# Fitting an antibody to a mixed polar and nonpolar site on methylthioribose kinase

This site on a Bacillaceae methylthioribose kinase sets charged side chains among exposed leucines, a proline and a phenylalanine. A binder has to cover the nonpolar patches while giving partners to the polar groups it shields from water. All structures and outcomes here are computed predictions and may not reflect real binding.

Target sequence: MIQRFILLGEGYTDLYELFEIARTNQRRLLRLVQLDTVISGQKKSSLVVILQPAEPGKLMPLYLSLEGVYPPEEKETERYQLFEQLSHELDAPIHRLEVKPSADFNELELYFQYVIGVLRLNRFIPPLQ

Starting antibody Fv: VH: QVQLVQSGAEVKKPGASVKVSCKASGYDITQYYLHWVRQAPGQGLEWMGRIEPLLGETKYAPRLQDRVTMTRDTSTSTVYMELSSLRSEDTAVYYCARLTSSKRSPGDYWGQGTTVTVSS VL: DVVMTQSPLSLPVTLGQPASISCKSSQSLQFINGKNGLNWFQQRPGQSPRRLIYEASNRASGVPDRFSGSGSGTDFTLKISRVEAEDVGVYYCMQLFRLPLTFGQGTRLEIK

Backbone model:
Amino acid sequence: MIQRFILLGEGYTDLYELFEIARTNQRRLLRLVQLDTVISGQKKSSLVVILQPAEPGKLMPLYLSLEGVYPPEEKETERYQLFEQLSHELDAPIHRLEVKPSADFNELELYFQYVIGVLRLNRFIPPLQ
Amino acid sequence: QVQLVQSGAEVKKPGASVKVSCKASGYDITQYYLHWVRQAPGQGLEWMGRIEPLLGETKYAPRLQDRVTMTRDTSTSTVYMELSSLRSEDTAVYYCARLTSSKRSPGDYWGQGTTVTVSS
Amino acid sequence: DVVMTQSPLSLPVTLGQPASISCKSSQSLQFINGKNGLNWFQQRPGQSPRRLIYEASNRASGVPDRFSGSGSGTDFTLKISRVEAEDVGVYYCMQLFRLPLTFGQGTRLEIK
């Protein structure tokens, strides 16, 4: 089984794409994840939709909206309300985790390796096979 | 086959605590909320709170927040509800439930209920 | 807290006749996408509750088509087109819009 981040686009459409992936694939939905971090000096959250593999032993995709949203402790936003509504719609908890800023990493692939390691350690995703 | 099986009936004195267990089978409990709902004799349903079992995060009804604690043991797929400082009005049937409203979870699932009687 | 008010609280019905139960919320239950966080539950005598309707109008799995839900915002209705003997019990609306989750008082349906 390969566990890999799939970075979605930037700007306003990445969240709607992320949410549609969860809705369209809800029978495979493993977790909704909120990664609390710092982006450009601001407390923000990256959002992740994790799906079970389409077939046993294949890719476990982790769809990522890196620029994400403001968490509710920082600012009430419609974008976060839509994420909460998605959680209620799919009966899927939002699992929150604090992670280091991506800016602490020289390359984005190193950041992805770091986050996957944290997710495994906290049992958000299965360990390596 | 999703099943929620609760611990047996309890008789308690005022001021004591009760801890009710709910063992889940047929699904991965870390993927769903589990709720506790109680029903006093001849009365309606009251939501007590919910737990997210992966991280153990809880939300409680404000009326009960000072007396209720929900915990879990993911290794045994079991959730617990503990109610302290019991009063006669806590006499009720206590249910655990996976309450769902989506195609991801086409049915709701309830435990069989646990009768807790608080009397002197 | 969102207050849920049901009417009637007692509903005697002749077998084979329709039944209708109203549920009103103190706040709108409508999400931004237009769906409503309103469920209907049935509790038969001596049994755990079971869900009949989710999102105000969708029948849960295994629920007979004589049950239907309607409404939006603050006003919701559960209808049974032809009451059968097995429909005896208490019916609850519940909002799943904001915490704490809250139920209506219940409507006791009895065969006349």
């Amino acid at each position: 089984m390969i566990q890999r981040f799939i970075l979605l686009g930037e700007g306003y459409t990445d969240l709607y794409e992320l949410f549609e992936i969860a809705r369209t694939n809800q029978r495979r939905l493993l977790r909704l994840v909120q990664l609390d971090t710092v982006i450009s000096g601001q407390k923000k959250s990256s959002l992740v939709v994790i799906l079970q593999p389409a077939e046993p032993g294949k890719l476990m995709p982790l769809y990522l909206s890196l620029e994400g949203v403001y968490p509710p402790e920082e600012k009430e936003t419609e974008r976060y309300q839509l994420f909460e509504q998605l959680s209620h719609e799919l009966d899927a908890p939002i699992h929150r985790l604090e992670v280091k800023p991506s800016a602490d990493f020289n390359e984005l692939e190193l950041y992805f390796q770091y986050v996957i390691g944290v997710l495994r350690l906290n049992r958000f995703i299965p360990p390596l096979q | 086959q999703v099943q929620l099986v609760q611990s047996g009936a309890e008789v308690k004195k005022p001021g004591a605590s009760v801890k009710v267990s709910c063992k889940a089978s047929g699904y991965d409990i870390t993927q769903y909320y589990l709720h506790w709902v109680r029903q006093a004799p001849g009365q309606g349903l009251e939501w007590m709170g919910r737990i997210e079992p992966l991280l153990g995060e809880t939300k409680y009804a404000p009326r009960l927040q000072d007396r209720v604690t929900m915990t879990r043991d993911t290794s045994t797929s079991t959730v617990y509800m503990e109610l302290s400082s019991l009063r006669s009005e806590d006499t009720a049937v206590y249910y655990c439930a996976r309450l769902t409203s989506s195609k991801r979870s086409p049915g709701d699932y309830w435990g069989q209920g646990t009768t807790v009687t608080v009397s002197s | 807290d969102v207050v849920m008010t049901q009417s009637p609280l007692s509903l005697p019905v002749t077998l084979g006749q329709p039944a209708s139960i109203s549920c009103k919320s103190s706040q709108s239950l409508q999400f931004i996408n237009g769906k409503n966080g309103l469920n209907w539950f049935q509790q038969r005598p001596g049994q755990s509750p079971r869900r009949l309707i989710y999102e105000a109008s969708n029948r849960a799995s295994g629920v007979p088509d004589r049950f239907s839900g309607s409404g939006s915002g603050t006003d919701f209705t559960l209808k049974i087109s032809r009451v059968e003997a097995e429909d005896v019990g208490v019916y609850y609306c519940m909002q799943l819009f904001r915490l704490p989750l809250t139920f209506g008082q219940g409507t006791r349906l009895e065969i006349k």

Numbering runs sequentially along each chain. Initially, the light chain meets the target helix bearing L82, Q85 and E89, while the heavy chain reaches target Q26, L29 to R31, L90 to P93, H95, R123 and F124.

## The helix face and neighbouring strands

Here light-chain F31W/N33S raises predicted binding. Where F31 rests only on target Q85, the larger W31 also covers H88 and E89. Position 33 just grazes target R23 and E89 either way. The broader ring plausibly explains the gain, though neither mutation is tested alone. Both enter the parent sequence, the best design so far.

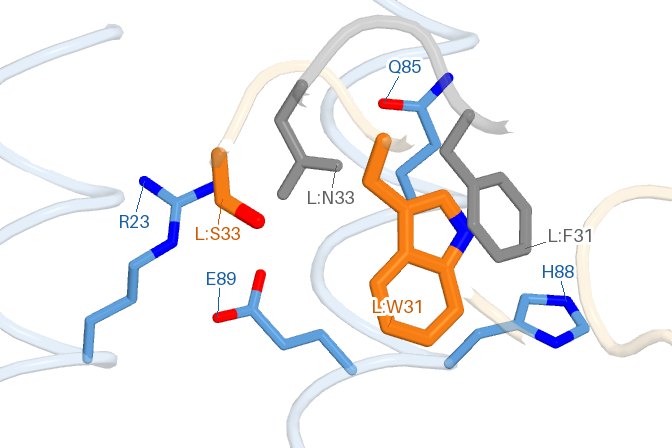
Light-chain F31W/N33S is shown with old side chains gray, new ones orange, and target R23, Q85, H88 and E89 blue. The close-ups each come from a single predicted structure, whose polar contacts are dashed; the description keeps to bonds found in a majority of the models.

If heavy-chain T30W/light-chain S33Y is made, binding is predicted to be far poorer. T30 hydrogen-bonds to target R31 through both backbone and side chain, and S33 lies near target R23 and E89. The variant cannot be placed reliably, so crowding by the rings is only a guess. The parent sequence stays.

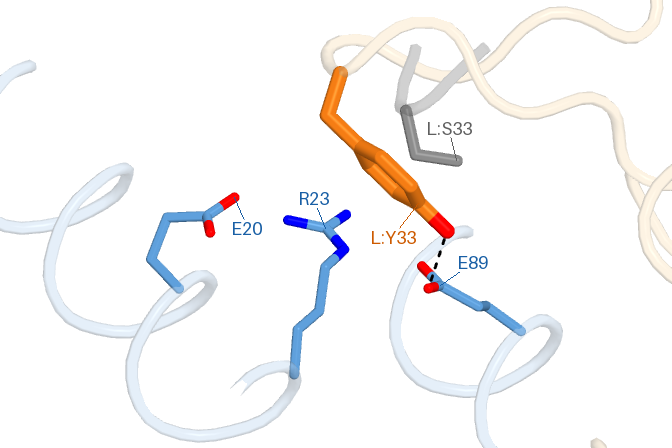
Light-chain S33Y is shown with target E20, R23 and E89.

Scoring heavy-chain E52Y/L54F suggests much poorer predicted binding, and the pair is dropped. Y52 preserves the contacts with target P93 and H95, but F54 keeps only H95 and F124, losing R31 and R123. Although new hydrogen bonds reach target E89, its salt bridge with light-chain K35 breaks, suggesting that the added bulk shifts the wider interface.

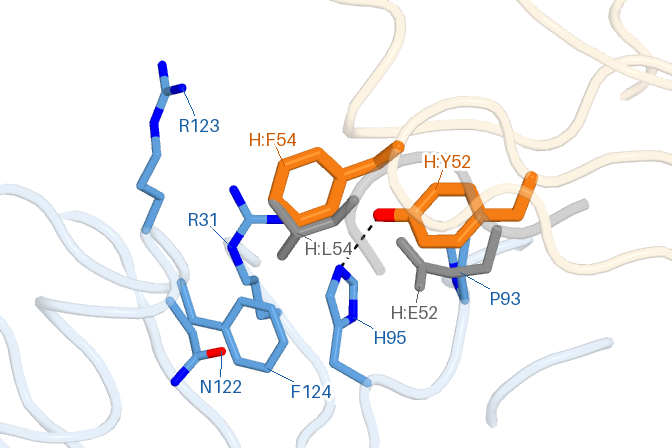
Heavy-chain E52Y/L54F appears with target R31, P93, H95, R123 and F124.

## CDR-H3 and the target loops

In silico, heavy-chain S102I/R104Y should sharply lower affinity. In the parent sequence, which is kept, S102 makes little contact, while R104 lies against target Q26, L29 and A92 and hydrogen-bonds to the L29 and D91 backbone. Tyrosine probably cannot bridge those groups, but the variant has no dependable pose to inspect.

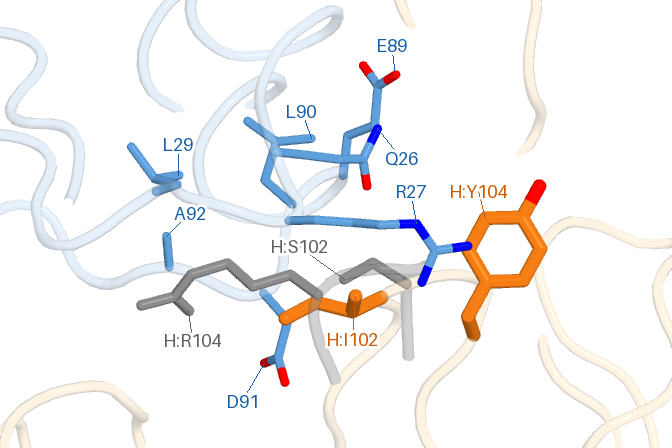
Heavy-chain S102I/R104Y is laid onto the earlier design's pose, beside target Q26, L29, L90, D91 and A92.

Here heavy-chain R104P/light-chain S33D greatly lowers modelled binding and is discarded. Proline, which donates no hydrogen bonds, retains only the contact with target Q26. D33 gains a salt bridge to target R23 and a hydrogen bond to Q85, but brings its negative charge close to E89.

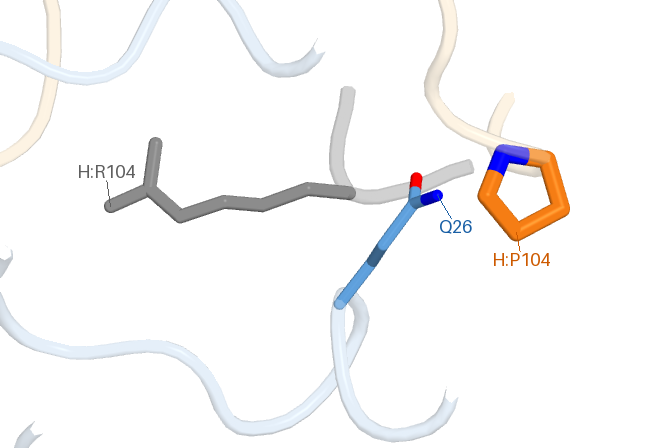
Heavy-chain R104P is shown with target Q26, the old binder laid onto the new pose.

With heavy-chain Y32N/R104W, binding is expected to be far poorer, so the parent sequence stands. Y32 only brushes target D91 and P93, and the variant's placement is uncertain. Losing arginine's backbone bonds could explain all three results at position 104, though each involves a second mutation.

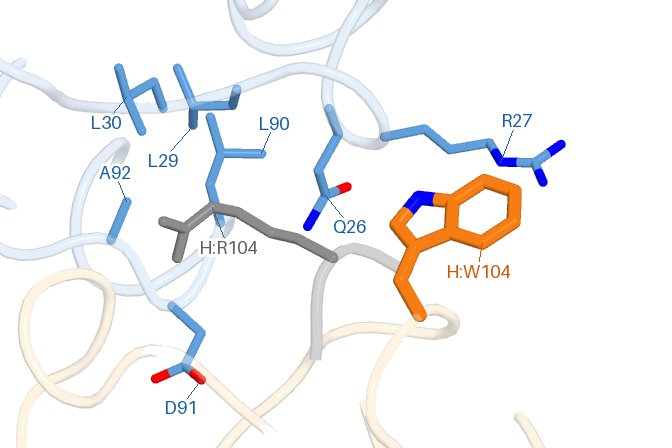
Heavy-chain R104W appears with target Q26, L29, D91 and A92.

## The flanking patches

Scoring heavy-chain L54F/light-chain F97W suggests poorer predicted binding, and neither is kept. This time F54 retains all of leucine's partners, while W97 turns a marginal contact with target Q85 into packing. The cost may lie elsewhere: heavy-chain T30 and T74 lose hydrogen bonds to target R31 and R123, and heavy-chain Q31 leaves target L30.

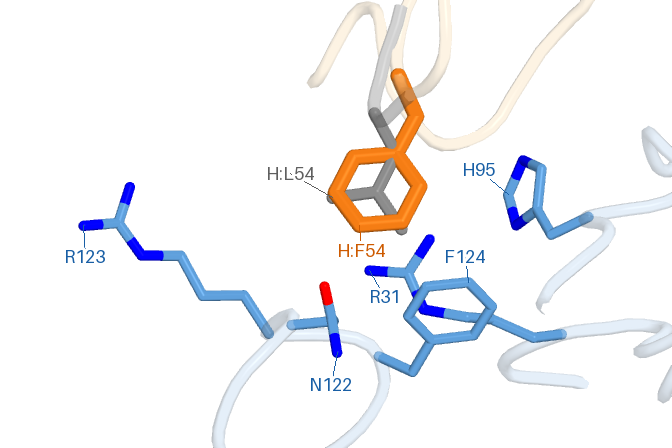
Heavy-chain L54F is shown with target R31, H95, R123 and F124.

In silico, light-chain W31A/L101S should greatly reduce affinity, so it is set aside. Alanine removes the ring covering target Q85, H88 and E89. L101 has no lasting target contact but might support the antibody's own loops. No trustworthy pose emerges, and the two effects cannot be separated.

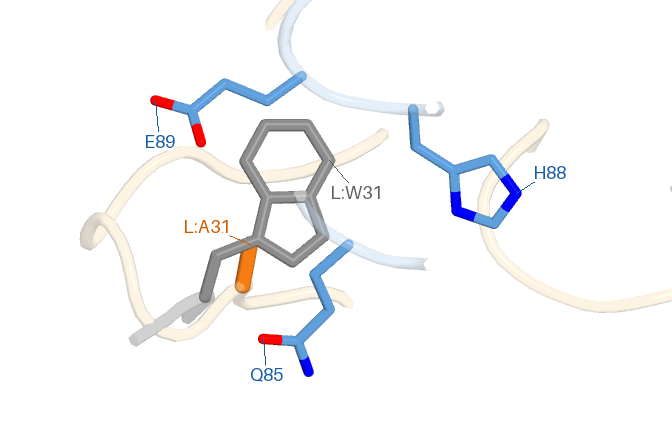
Light-chain W31A appears with target Q85, H88 and E89.

Here heavy-chain Q31Y/R98Y steeply lowers predicted binding and is not retained. Y31 adds target R31 to its contact with L30, but Y98 gives up the salt bridge to target D91. The bridge from light-chain K35 to target E89 also goes. Extra packing apparently cannot repay the lost charge pairs.

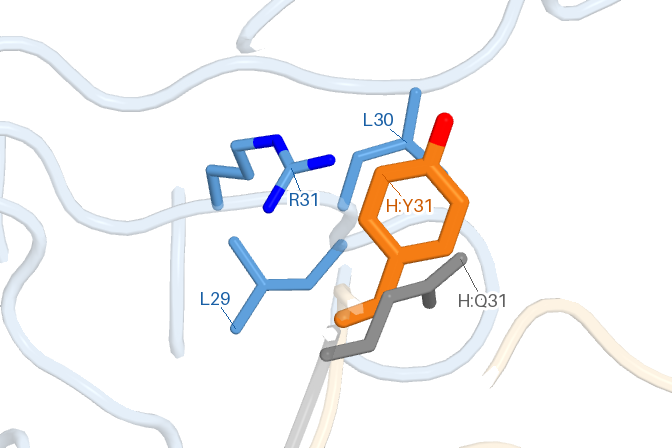
Heavy-chain Q31Y is shown with target L29, L30 and R31.

If heavy-chain S105N/light-chain I32L is made, predicted binding is comparable. N105 loses serine's hydrogen bond and packing with target D91. L32 keeps its contact with target L82 and its backbone bond to Q85, and now also rests against Q85. Loss and gain may cancel, and the parent sequence is unchanged.

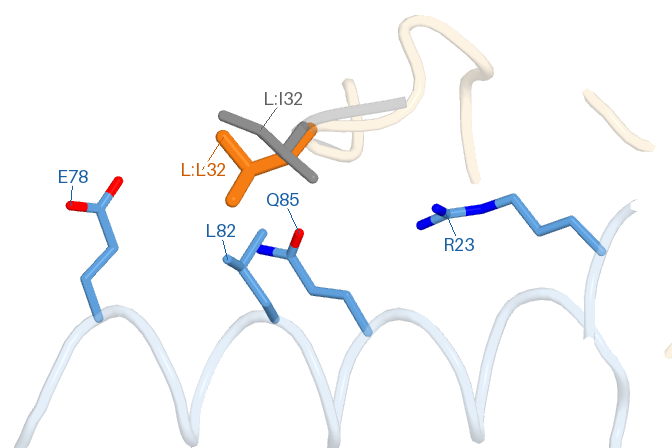
Light-chain I32L appears with target R23, E78, L82 and Q85.

Scoring heavy-chain Q31L/K103D suggests better predicted binding. L31 lies against target L30 as glutamine does, but offers a more nonpolar surface. D103 keeps lysine's packing with target Q26 and adds a hydrogen bond through its own backbone, so loop shape may matter more than a direct charge pair. Either mutation could be responsible, and both join the parent sequence.

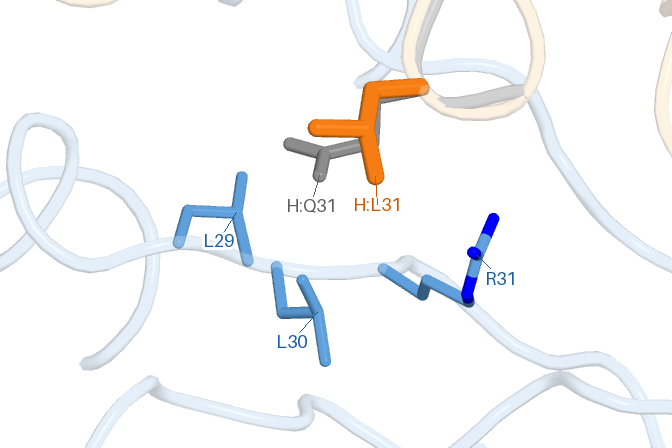
Heavy-chain Q31L is shown with target L29, L30 and R31.

## The central loop and its surroundings

In silico, heavy-chain Y32F/S102Y should markedly lower affinity, and it is dropped. Position 32 stays peripheral, while Y102 loses serine's packing and hydrogen bond at target L90. The salt bridge from heavy-chain R98 to target D91 breaks too, suggesting that CDR-H3 rearranges around the larger residue.

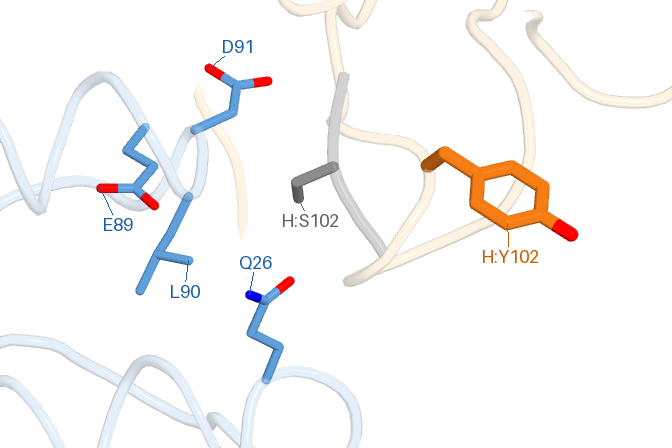
Heavy-chain S102Y appears with target Q26, E89, L90 and D91.

Here heavy-chain E52L/light-chain E55R strongly lowers computed binding. L52 still touches target P93 and H95 but cannot hydrogen-bond to the histidine. R55 replaces a repulsion from target E89 with a bond to its backbone, yet heavy-chain R98 and T100 lose their polar links to target D91. These losses seem to dominate, and the parent sequence stays.

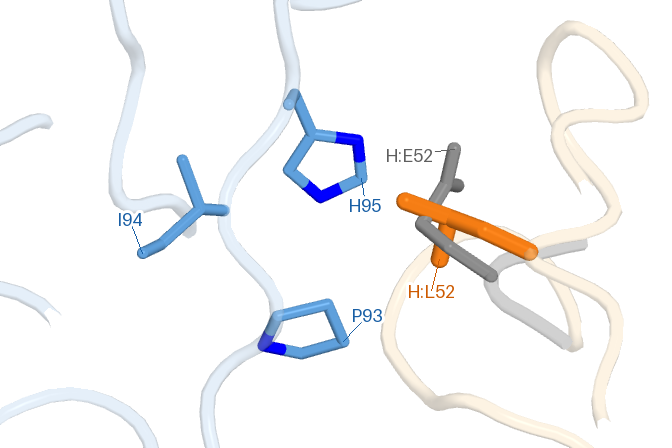
Heavy-chain E52L is shown with target P93, I94 and H95.

If heavy-chain T30Q/L31V is made, binding is expected to be much poorer, so neither is adopted. Q30 keeps the backbone bond to target R31 but loses the side-chain one, and the shorter V31 scarcely reaches target L30. Despite new contacts elsewhere, CDR-H3 also loses bonds to target L90 and D91.

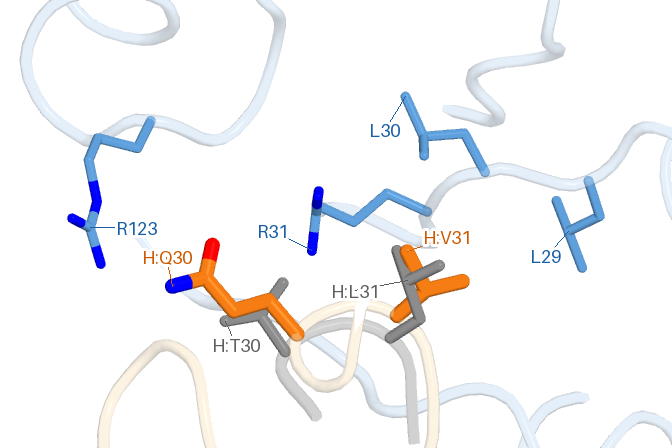
Heavy-chain T30Q/L31V appears with target L29, L30, R31 and R123.

Scoring heavy-chain Y33H/D103R suggests far weaker predicted binding, and the pair is discarded. H33 trades a hydrogen bond to the target I94 backbone for one to D91. R103 leaves target Q26 for the L29 and D91 backbone. Heavy-chain R98, T100 and S102 lose bonds to target D91 or L90, so the new contacts may displace better ones.

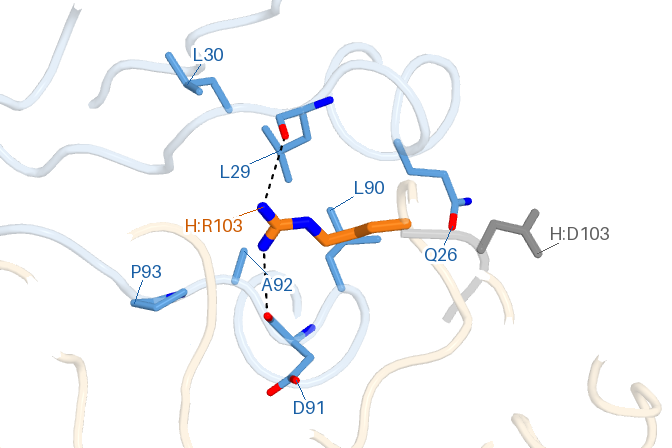
Heavy-chain D103R is shown with target Q26, L29, L90, D91 and A92.

In silico, heavy-chain L55F/light-chain E55R should lower affinity, and it is not carried forward. F55 adds target H95 to its contact with F124. R55 ends the repulsion from target E89 but only skims Q26. Heavy-chain R98, T100 and S105 all lose polar links to target D91, a plausible source of the decline.

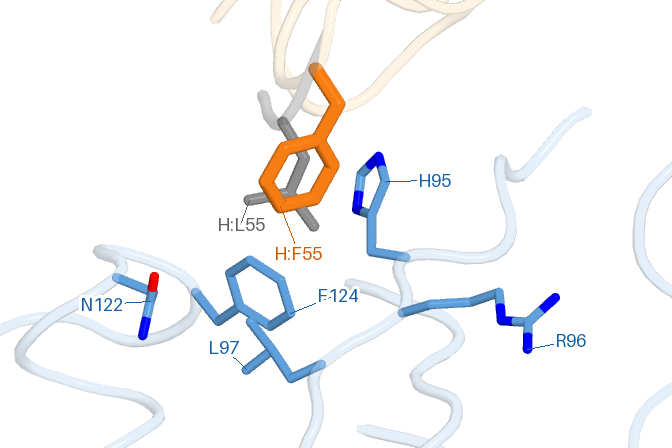
Heavy-chain L55F appears with target H95, R96, L97, N122 and F124.

## The whole interface

The best design combines light-chain F31W/N33S with heavy-chain Q31L/K103D. Its interface is confidently modelled, and it is predicted to bind far better than the start.

Final sequence: VH: QVQLVQSGAEVKKPGASVKVSCKASGYDITLYYLHWVRQAPGQGLEWMGRIEPLLGETKYAPRLQDRVTMTRDTSTSTVYMELSSLRSEDTAVYYCARLTSSDRSPGDYWGQGTTVTVSS VL: DVVMTQSPLSLPVTLGQPASISCKSSQSLQWISGKNGLNWFQQRPGQSPRRLIYEASNRASGVPDRFSGSGSGTDFTLKISRVEAEDVGVYYCMQLFRLPLTFGQGTRLEIK

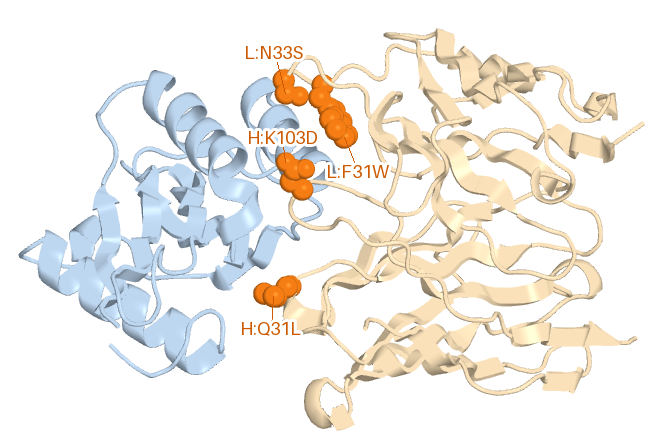
The final complex shows the target in pale blue, the binder in pale orange, and side chains that differ from the start as orange spheres.

Because mutations come in pairs, preferences at single positions are inferences. At the centre, the predictions favor a polar heavy-chain CDR-H3: R104 bonding to target backbone, R98 pairing with target D91, small hydroxyl residues at 100 and 102, and D103 beside target Q26.

On the flanks, they favor light-chain W31 across the target helix, with small S33 and positive K35 near target E89. In the heavy chain, they favor leucine at 31 against target L30, leucines at 54 and 55 against target F124, and hydrogen-bonding T30, Y33 and E52 facing target R31, I94 and H95, respectively.

The predictions argue against replacing heavy-chain R98 or R104, or adding aromatic bulk at heavy-chain 30, 52, 54, 55 or 102. They also disfavor gaining a local contact, or relieving the repulsion at light-chain E55, at the expense of the salt bridge to target D91.